Tuning a minibinder against a putative pre-16S rRNA nuclease

The target is a putative pre-16S rRNA nuclease from Rhodobacterales.

Target sequence: MNISVTQNVQKFLDCINKSGPLVGFDLGTKTIGVAISDESRTIASPLLVIKRKKFSEDLEKVKDLEKKYQFTGIILGLPINMNGTEGPRCQSTRSFASKISLSTKNCICLWDERLSTVAAEKSLISSEISRKSRAKIIDKIAACLILQSFLNRLNHL

Starting binder: NKNEKIQEAWMNLLKAMLKLAKGDFSKKDYKEAVKAIEDLMKEMAKSSGGGDFKKQAKRFLKPMLEILKELQ

Here is the predicted structure of the unmutated complex.
Amino acid sequence: MNISVTQNVQKFLDCINKSGPLVGFDLGTKTIGVAISDESRTIASPLLVIKRKKFSEDLEKVKDLEKKYQFTGIILGLPINMNGTEGPRCQSTRSFASKISLSTKNCICLWDERLSTVAAEKSLISSEISRKSRAKIIDKIAACLILQSFLNRLNHL
Amino acid sequence: NKNEKIQEAWMNLLKAMLKLAKGDFSKKDYKEAVKAIEDLMKEMAKSSGGGDFKKQAKRFLKPMLEILKELQ
Repeated sequence: MNISVTQNVQKFLDCINKSGPLVGFDLGTKTIGVAISDESRTIASPLLVIKRKKFSEDLEKVKDLEKKYQFTGIILGLPINMNGTEGPRCQSTRSFASKISLSTKNCICLWDERLSTVAAEKSLISSEISRKSRAKIIDKIAACLILQSFLNRLNHL
Repeated sequence: NKNEKIQEAWMNLLKAMLKLAKGDFSKKDYKEAVKAIEDLMKEMAKSSGGGDFKKQAKRFLKPMLEILKELQ
């Protein structure tokens, strides 16, 4: 089994094809926001939201996405607190990444959400969401911001 | 250099769209977001990265426009 979960961008790039779309995940308690990049890894676009259930069902949806969109790697947001500490959300994220990596051949890069301002924006939004359709849109855009900040980093390596 | 400008504009668009999705926005904010998308489409078409870039622009801007219509 090849397990590749890393926070190191170069190690992640060494693990994946040189080109092809990347997928971005914003892992929530009830949902996973999903974004996808273009083949040249320049721009990210919102794709969909997965309603979380038990892991085996979530895994199957990730496999379906890979089959449909032919993505070549996963960027998973790591919700580090603004003061730099890791809380239960980071632990859950690391556990999810490990299970996905073990169950698929996908390489995963954990990406610090503070680099995309998503953590601050989600803190303001998540406590006040009143409409279900807006919550899904916010989740998709958050995933997109996570993925886009990673793509911008690639241009500066 | 070309990709950097596009990526900056794209990041700014995503941030604007998040603001709109939060529901505390004006009609002016919405029109500015639509204009930003239109300007981005023009810039991407001008870059003449070839047919590939035009195909990518269409593929990736459509979901953004659909989200804007849903937020309207």

All structures and binding effects here are computed predictions rather than experimental measurements.

Round 1. Binder Glu4, in helix 1, hydrogen-bonds to target His156. True or false: Glu4Ser would boost predicted affinity? Result: False; it stays about level, and the starting design remains the current lead. Serine only brushes target Asn155 and His156, so the glutamate's bond seems to be worth little.

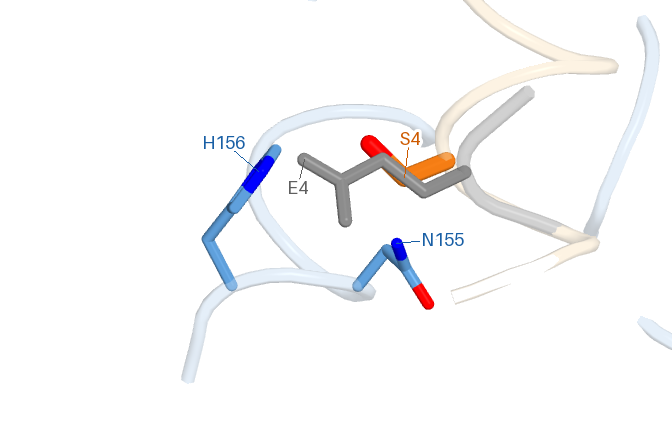
Glu4Ser beside target Asn155 and His156, with the old side chain in gray, the new one in orange and target residues in blue. Here and below, any dashes link polar atoms that lie close in one sampled model; the description keeps to bonds found in a majority of the models.

Round 2. Binder Asp52, in helix 3, has no lasting contact with the target. Would Asp52Ser be predicted to mature affinity? Result: No, computed affinity stays essentially flat, and the swap is dropped. Serine does not engage the target either, which probably explains why removing the charge matters so little.

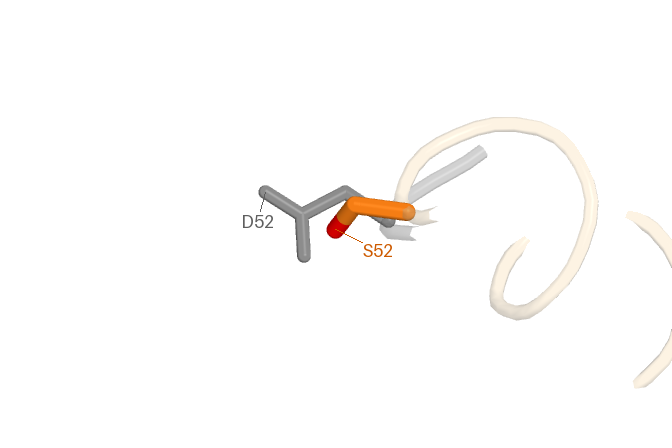
Asp52Ser, with no target residue near enough to be drawn.

Round 3. Binder Pro63, in helix 3, grazes target Ser45 and Pro46. Is Pro63Thr likely to strengthen modelled binding? Result: Yes, and this variant becomes the current lead. Threonine touches the same residues just as lightly. Elsewhere, binder Phe53 gains contact with target Asp38, while binder Phe60 loses target Ile36 and its backbone hydrogen bond to target Ser45. Proline lacks the backbone NH that a helix uses for hydrogen bonding, so replacing it may let helix 3 sit better.

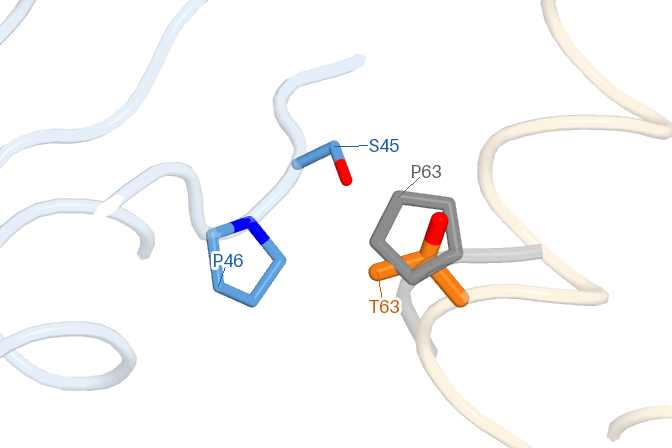
Pro63Thr beside target Ser45 and Pro46.

Round 4. With Thr63 in place, binder Glu4 only skims target Asn155 and His156. How is Glu4Ser predicted to bind compared with the current lead? Result: More tightly, so the lead now carries Pro63Thr + Glu4Ser. Serine hydrogen-bonds to target Asn155, and binder Gln7 also settles against that residue. The short hydroxyl side chain seems to suit this polar spot, but only in context: the same swap brought no gain in round 1.

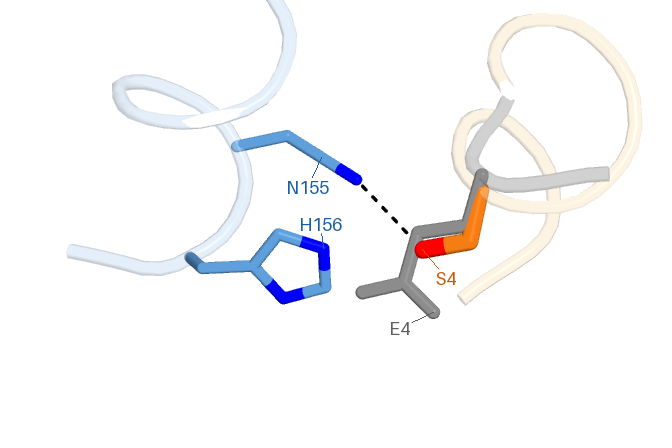
Glu4Ser beside target Asn155 and His156.

Round 5. Binder Lys22, in helix 1, forms a salt bridge with target Glu121. What does Lys22Gln do to predicted affinity? Result: It holds about steady, and the lead is unchanged. Glutamine hydrogen-bonds to Glu121, while binder Asn3 loses contact with target Thr42. The positive charge appears dispensable.

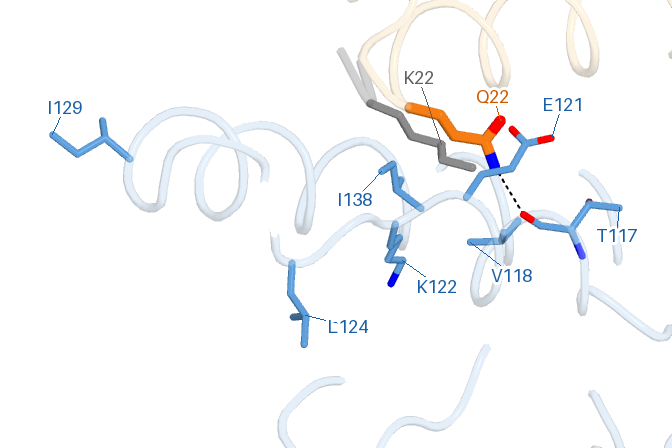
Lys22Gln with target Glu121 and neighbours including Lys122, Leu124 and Ile138.

Round 6. Binder Thr63 lightly touches target Ser45 and Pro46. True or false: Thr63Phe would raise computed affinity? Result: False; it drops sharply, and Thr63 stays. Phenylalanine finds no stable contact with the target. The binder also loses the hydrogen bonds from Ser4 to target Asn155 and from Gln56 to the backbone of target Glu39, along with Leu18's contact with target Leu145. A bulky ring here may shift how both helices sit.

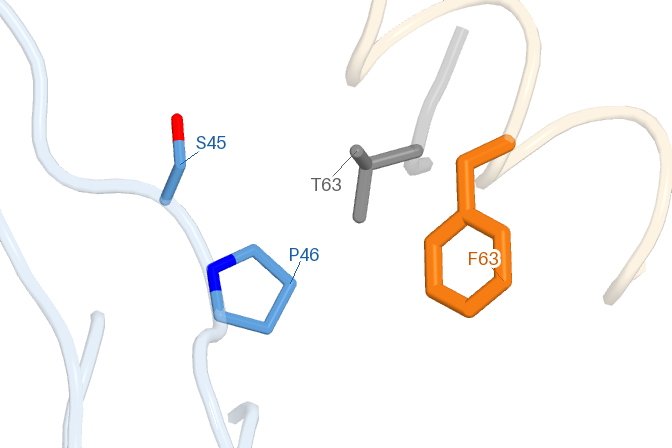
Thr63Phe beside target Ser45 and Pro46.

Round 7. Binder Gln56, in helix 3, rests against target Asp38 and hydrogen-bonds to the backbone of target Glu39. Would Gln56His count as affinity-maturing in the model? Result: No, it is predicted to erode affinity badly, and is discarded. Histidine contacts target Ile36, Ser37, Asp38, Ile43 and Ser45, hydrogen-bonding to the last. However, binder Phe53 and Phe60 both lose Asp38, Phe60 also loses Ser37, and binder Asp52, now bonded to Glu39's backbone, comes near the like-charged Asp38. The ring probably makes its contacts at its neighbours' expense.

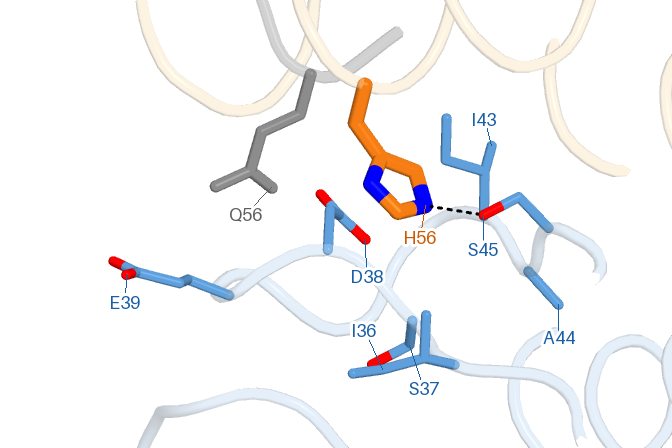
Gln56His with target Ile36 through Glu39 and Ile43 through Ser45.

Round 8. Binder Phe53, in helix 3, lies against target Asp38, Thr42 and Ile43. Is Phe53Ala likely to improve predicted binding? Result: No, it probably weakens it greatly, so Phe53 is kept. Alanine no longer engages the target, and the salt bridge from binder Lys22 to target Glu121 also goes. A methyl group presumably cannot replace the ring's coverage of this loop.

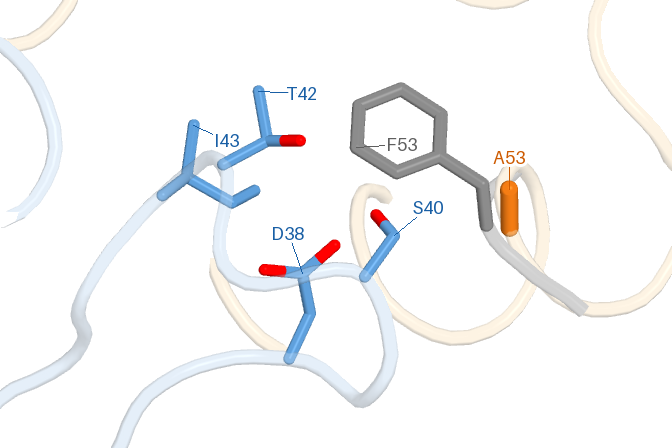
Phe53Ala with target Asp38, Ser40, Thr42 and Ile43.

Round 9. Binder Asp52 still has no persistent partner on the target. How should Asp52Ser bind relative to the present lead? Result: It is predicted to bind much as the lead does, and is not adopted. Serine grazes target Glu39, binder Lys15 meets target Thr117, and binder Phe60 regains target Ile36. Neutral in both backgrounds, this swap suggests that position 52 is peripheral.

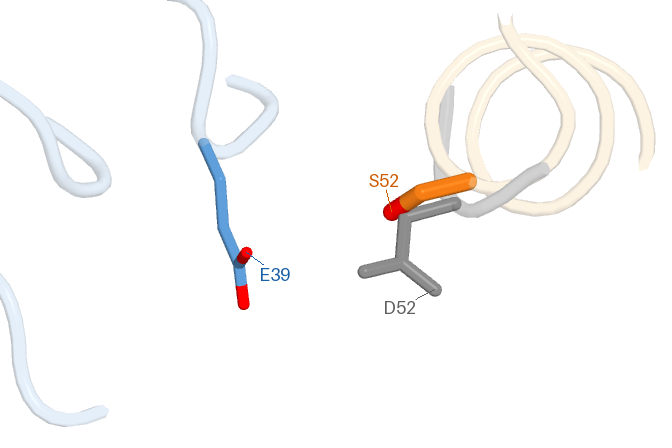
Asp52Ser beside target Glu39.

Round 10. Binder Met17, in helix 1, leans on target Ile141. How does predicted affinity respond to Met17Gly? Result: It falls steeply, and Met17 stays. Glycine hardly reaches Ile141. Binder Glu70 gains a hydrogen bond to target Ser133, but those from the backbone of binder Leu20 to target Arg134 and from binder Gln56 to target Glu39 vanish. Glycine removes a hydrophobic contact and tends to loosen helices; both could contribute.

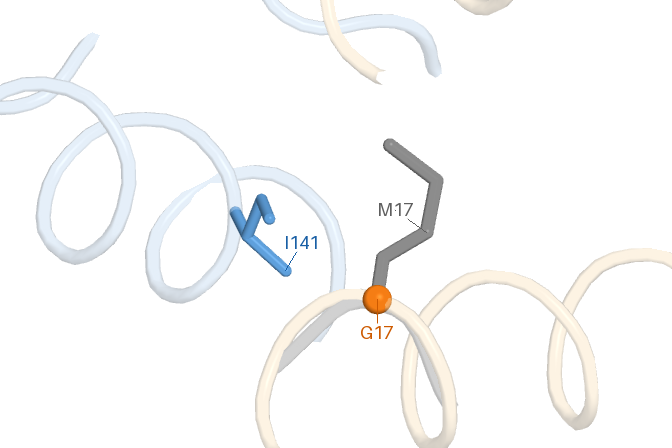
Met17Gly beside target Ile141.

Round 11. Binder Met11, in helix 1, sits against target Gln148 and Ser149. True or false: Met11Asn would lift modelled affinity? Result: False; it goes down a long way, and the lead stands. Asparagine gives up those contacts for a hydrogen bond to target Asn152. Even against polar residues, a long nonpolar side chain may offer more by covering surface than a short amide does by bonding.

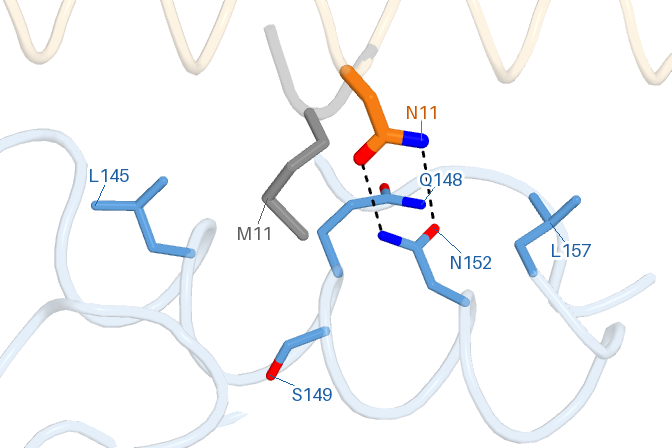
Met11Asn with target Leu145, Gln148, Ser149, Asn152 and Leu157.

Round 12. Binder Gly23, in the loop after helix 1, just brushes target Arg134. Would Gly23Val be expected to mature affinity? Result: No, predicted affinity declines, so Gly23 remains. Valine contacts target Glu128, Ile129 and Ser130, and its backbone hydrogen-bonds to that of Glu128. Binder Trp10 and Leu14 also gain contacts, but binder Ser4 and Gln7 lose their hydrogen bonds to target Asn155 and the Leu151 backbone, respectively. Gripping at one end of helix 1 may pull the other end out of place.

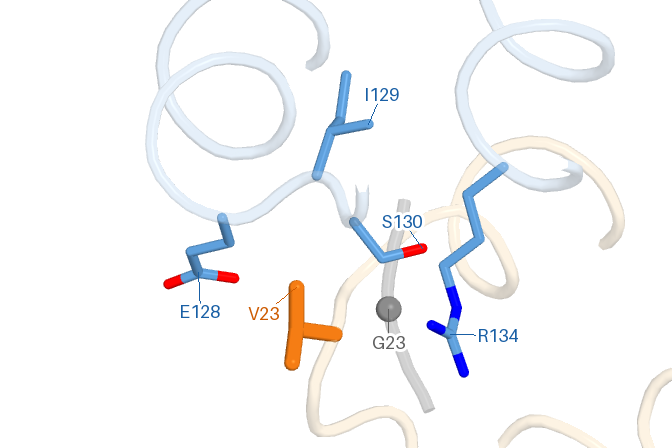
Gly23Val with target Glu128, Ile129, Ser130 and Arg134.

Round 13. Binder Lys15, in helix 1, makes glancing contact with target Thr117 and Leu145. Is Lys15Glu likely to tighten computed binding? Result: No, it is probably neutral, and the lead keeps its lysine. Glutamate touches the same residues just as faintly. With no charged partner on the target, the sign of the charge seems unimportant.

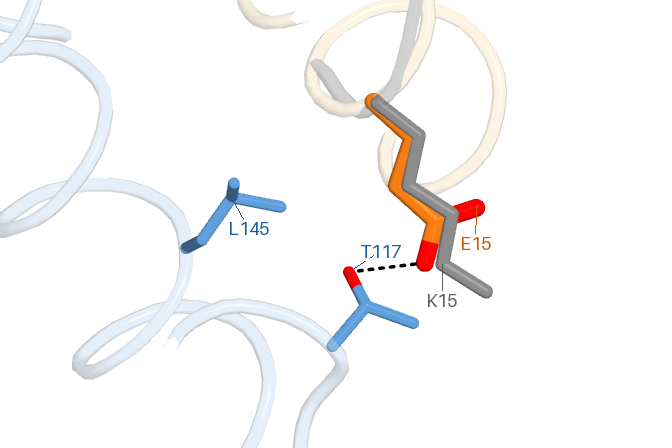
Lys15Glu beside target Thr117 and Leu145.

Round 14. Binder Lys22 retains its salt bridge to target Glu121. How does Lys22Leu compare with the current lead in predicted binding? Result: It comes out about equal and is set aside. Leucine spreads over target Glu121, Lys122, Ile125, Arg131 and Ile138, while binder Ser4 loses its bond to target Asn155 and binder Leu18 loses Ile138. The new packing may simply offset what is given up.

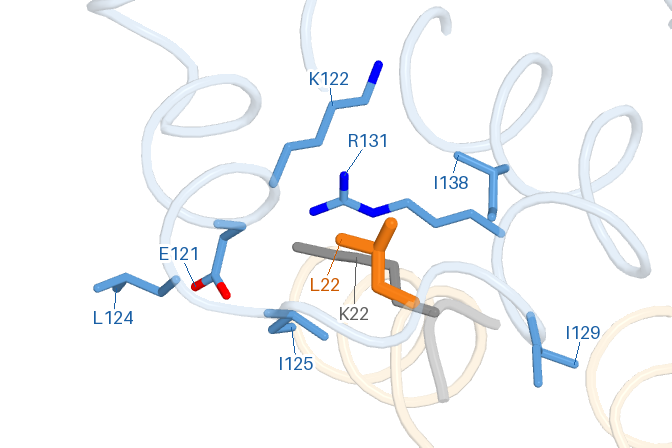
Lys22Leu with target residues including Glu121, Lys122, Ile125, Arg131 and Ile138.

Round 15. Binder Leu14, midway along helix 1, nestles against target Cys144, Leu145 and Gln148. What happens to predicted affinity with Leu14Tyr? Result: It falls heavily, and Leu14 is retained. The variant cannot be placed reliably on the target, so its contacts are unknown. Plausibly, a large ring with a hydroxyl does not fit a site that suits leucine.

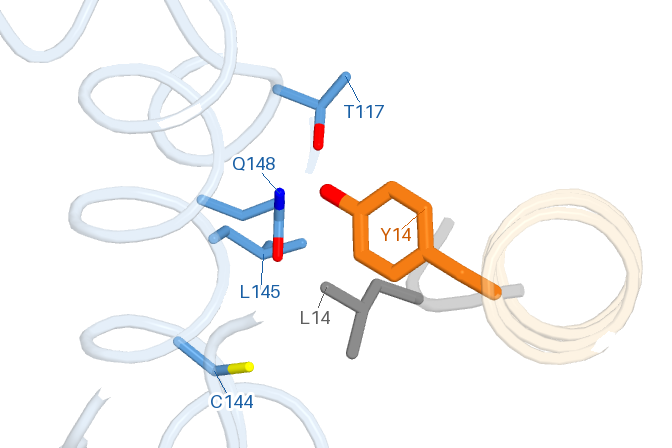
Leu14Tyr with target Thr117, Cys144, Leu145 and Gln148.

Round 16. Binder Leu18, in helix 1, contacts target Glu121, Ile138, Ile141 and Leu145. True or false: Leu18Met would increase predicted affinity? Result: False; it plunges, and the swap is rejected. Methionine reaches target Ile125 and Ala142 but leaves Leu145, and binder Ser4 loses its bond to target Asn155. These contacts do not readily explain so large a drop, though leucine's branched shape may fit better.

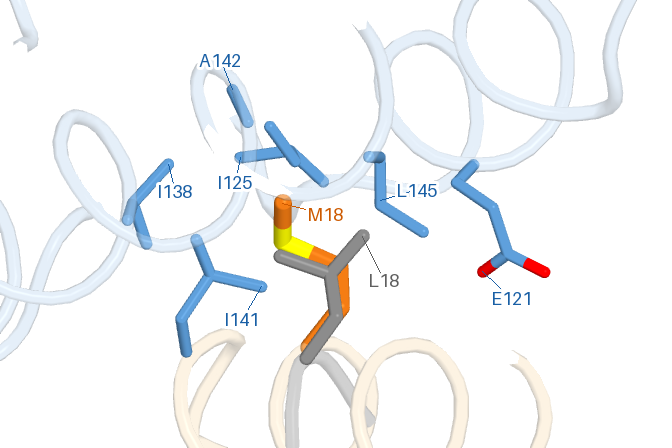
Leu18Met with target Glu121, Ile125, Ile138, Ile141, Ala142 and Leu145.

Round 17. Binder Lys22 pairs with the negative charge of target Glu121. Would Lys22His be a predicted affinity-maturing change? Result: No, modelled affinity stays roughly flat, and Lys22 remains. Histidine trades the salt bridge for packing against target Glu121, Ile125 and Ile138. As with glutamine and leucine, other contacts appear able to stand in for the charge pair.

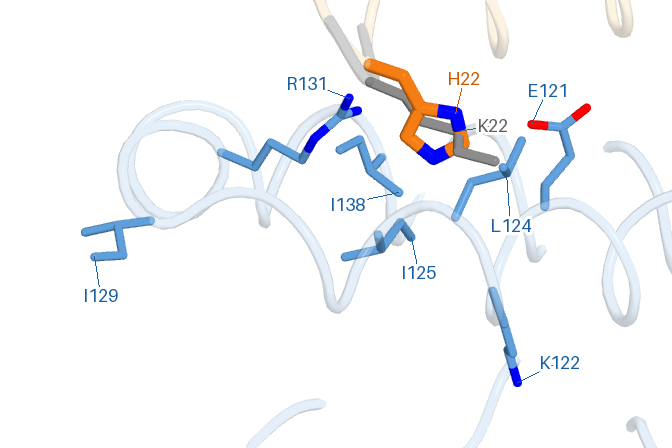
Lys22His with target residues including Glu121, Ile125 and Ile138.

Round 18. Binder Met64, in helix 3, rests on target Pro46. Is Met64Gln likely to strengthen predicted binding? Result: No, it probably weakens it severely, and Met64 stays. No dependable bound arrangement emerges. Glutamine is similar in length but polar, which suggests that the proline ring needs a nonpolar partner.

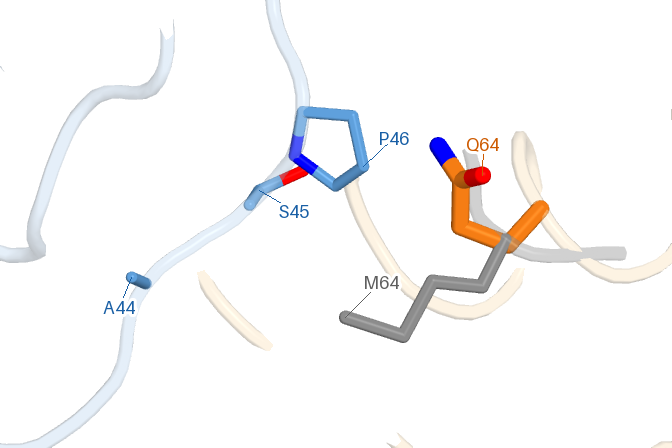
Met64Gln, laid onto the earlier design's pose, with target Ala44, Ser45 and Pro46.

The best design overall carries Pro63Thr + Glu4Ser. It is predicted to bind far better than the starting binder, with a confidently modelled interface.

Final binder: NKNSKIQEAWMNLLKAMLKLAKGDFSKKDYKEAVKAIEDLMKEMAKSSGGGDFKKQAKRFLKTMLEILKELQ

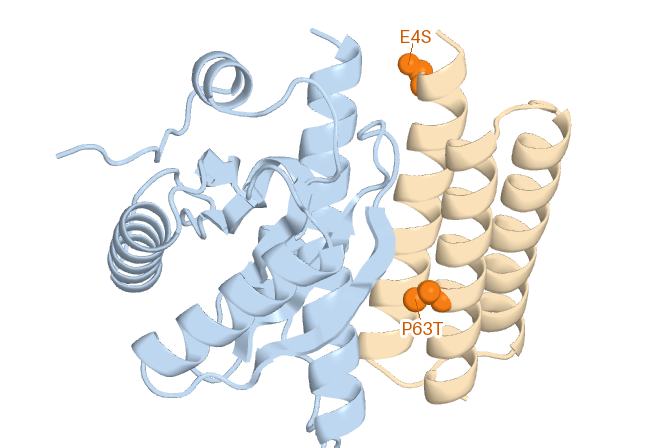
The whole final complex, with the target in pale blue, the binder in pale orange and side chains that differ from the start as orange spheres.

So what does this target want? On binder helix 1, the predictions favor nonpolar side chains of the right shape: Met11, Leu14, Met17 and Leu18, along the target helix bearing Ile138, Ile141, Leu145 and Gln148. Once Thr63 is present, they favor serine at binder position 4, bonding to target Asn155. Binder Gln7 and Trp10 also bridge this helix and the target's Thr42 to Ala44 stretch, though neither was varied.

On binder helix 3, the predictions favor aromatic Phe53 over the target's Asp38 to Ile43 loop, polar Gln56 at the backbone of target Glu39, nonpolar Met64 on target Pro46, and threonine over proline or phenylalanine at 63. Binder Phe60, also unvaried, has broad contact here.

Binder positions 15, 22 and 52 tolerate the swaps tried, with no predicted gain. The predictions argue against shrinking the nonpolar anchors or making them polar, against methionine at binder position 18 or valine at 23, and against putting rings at 14, 56 or 63.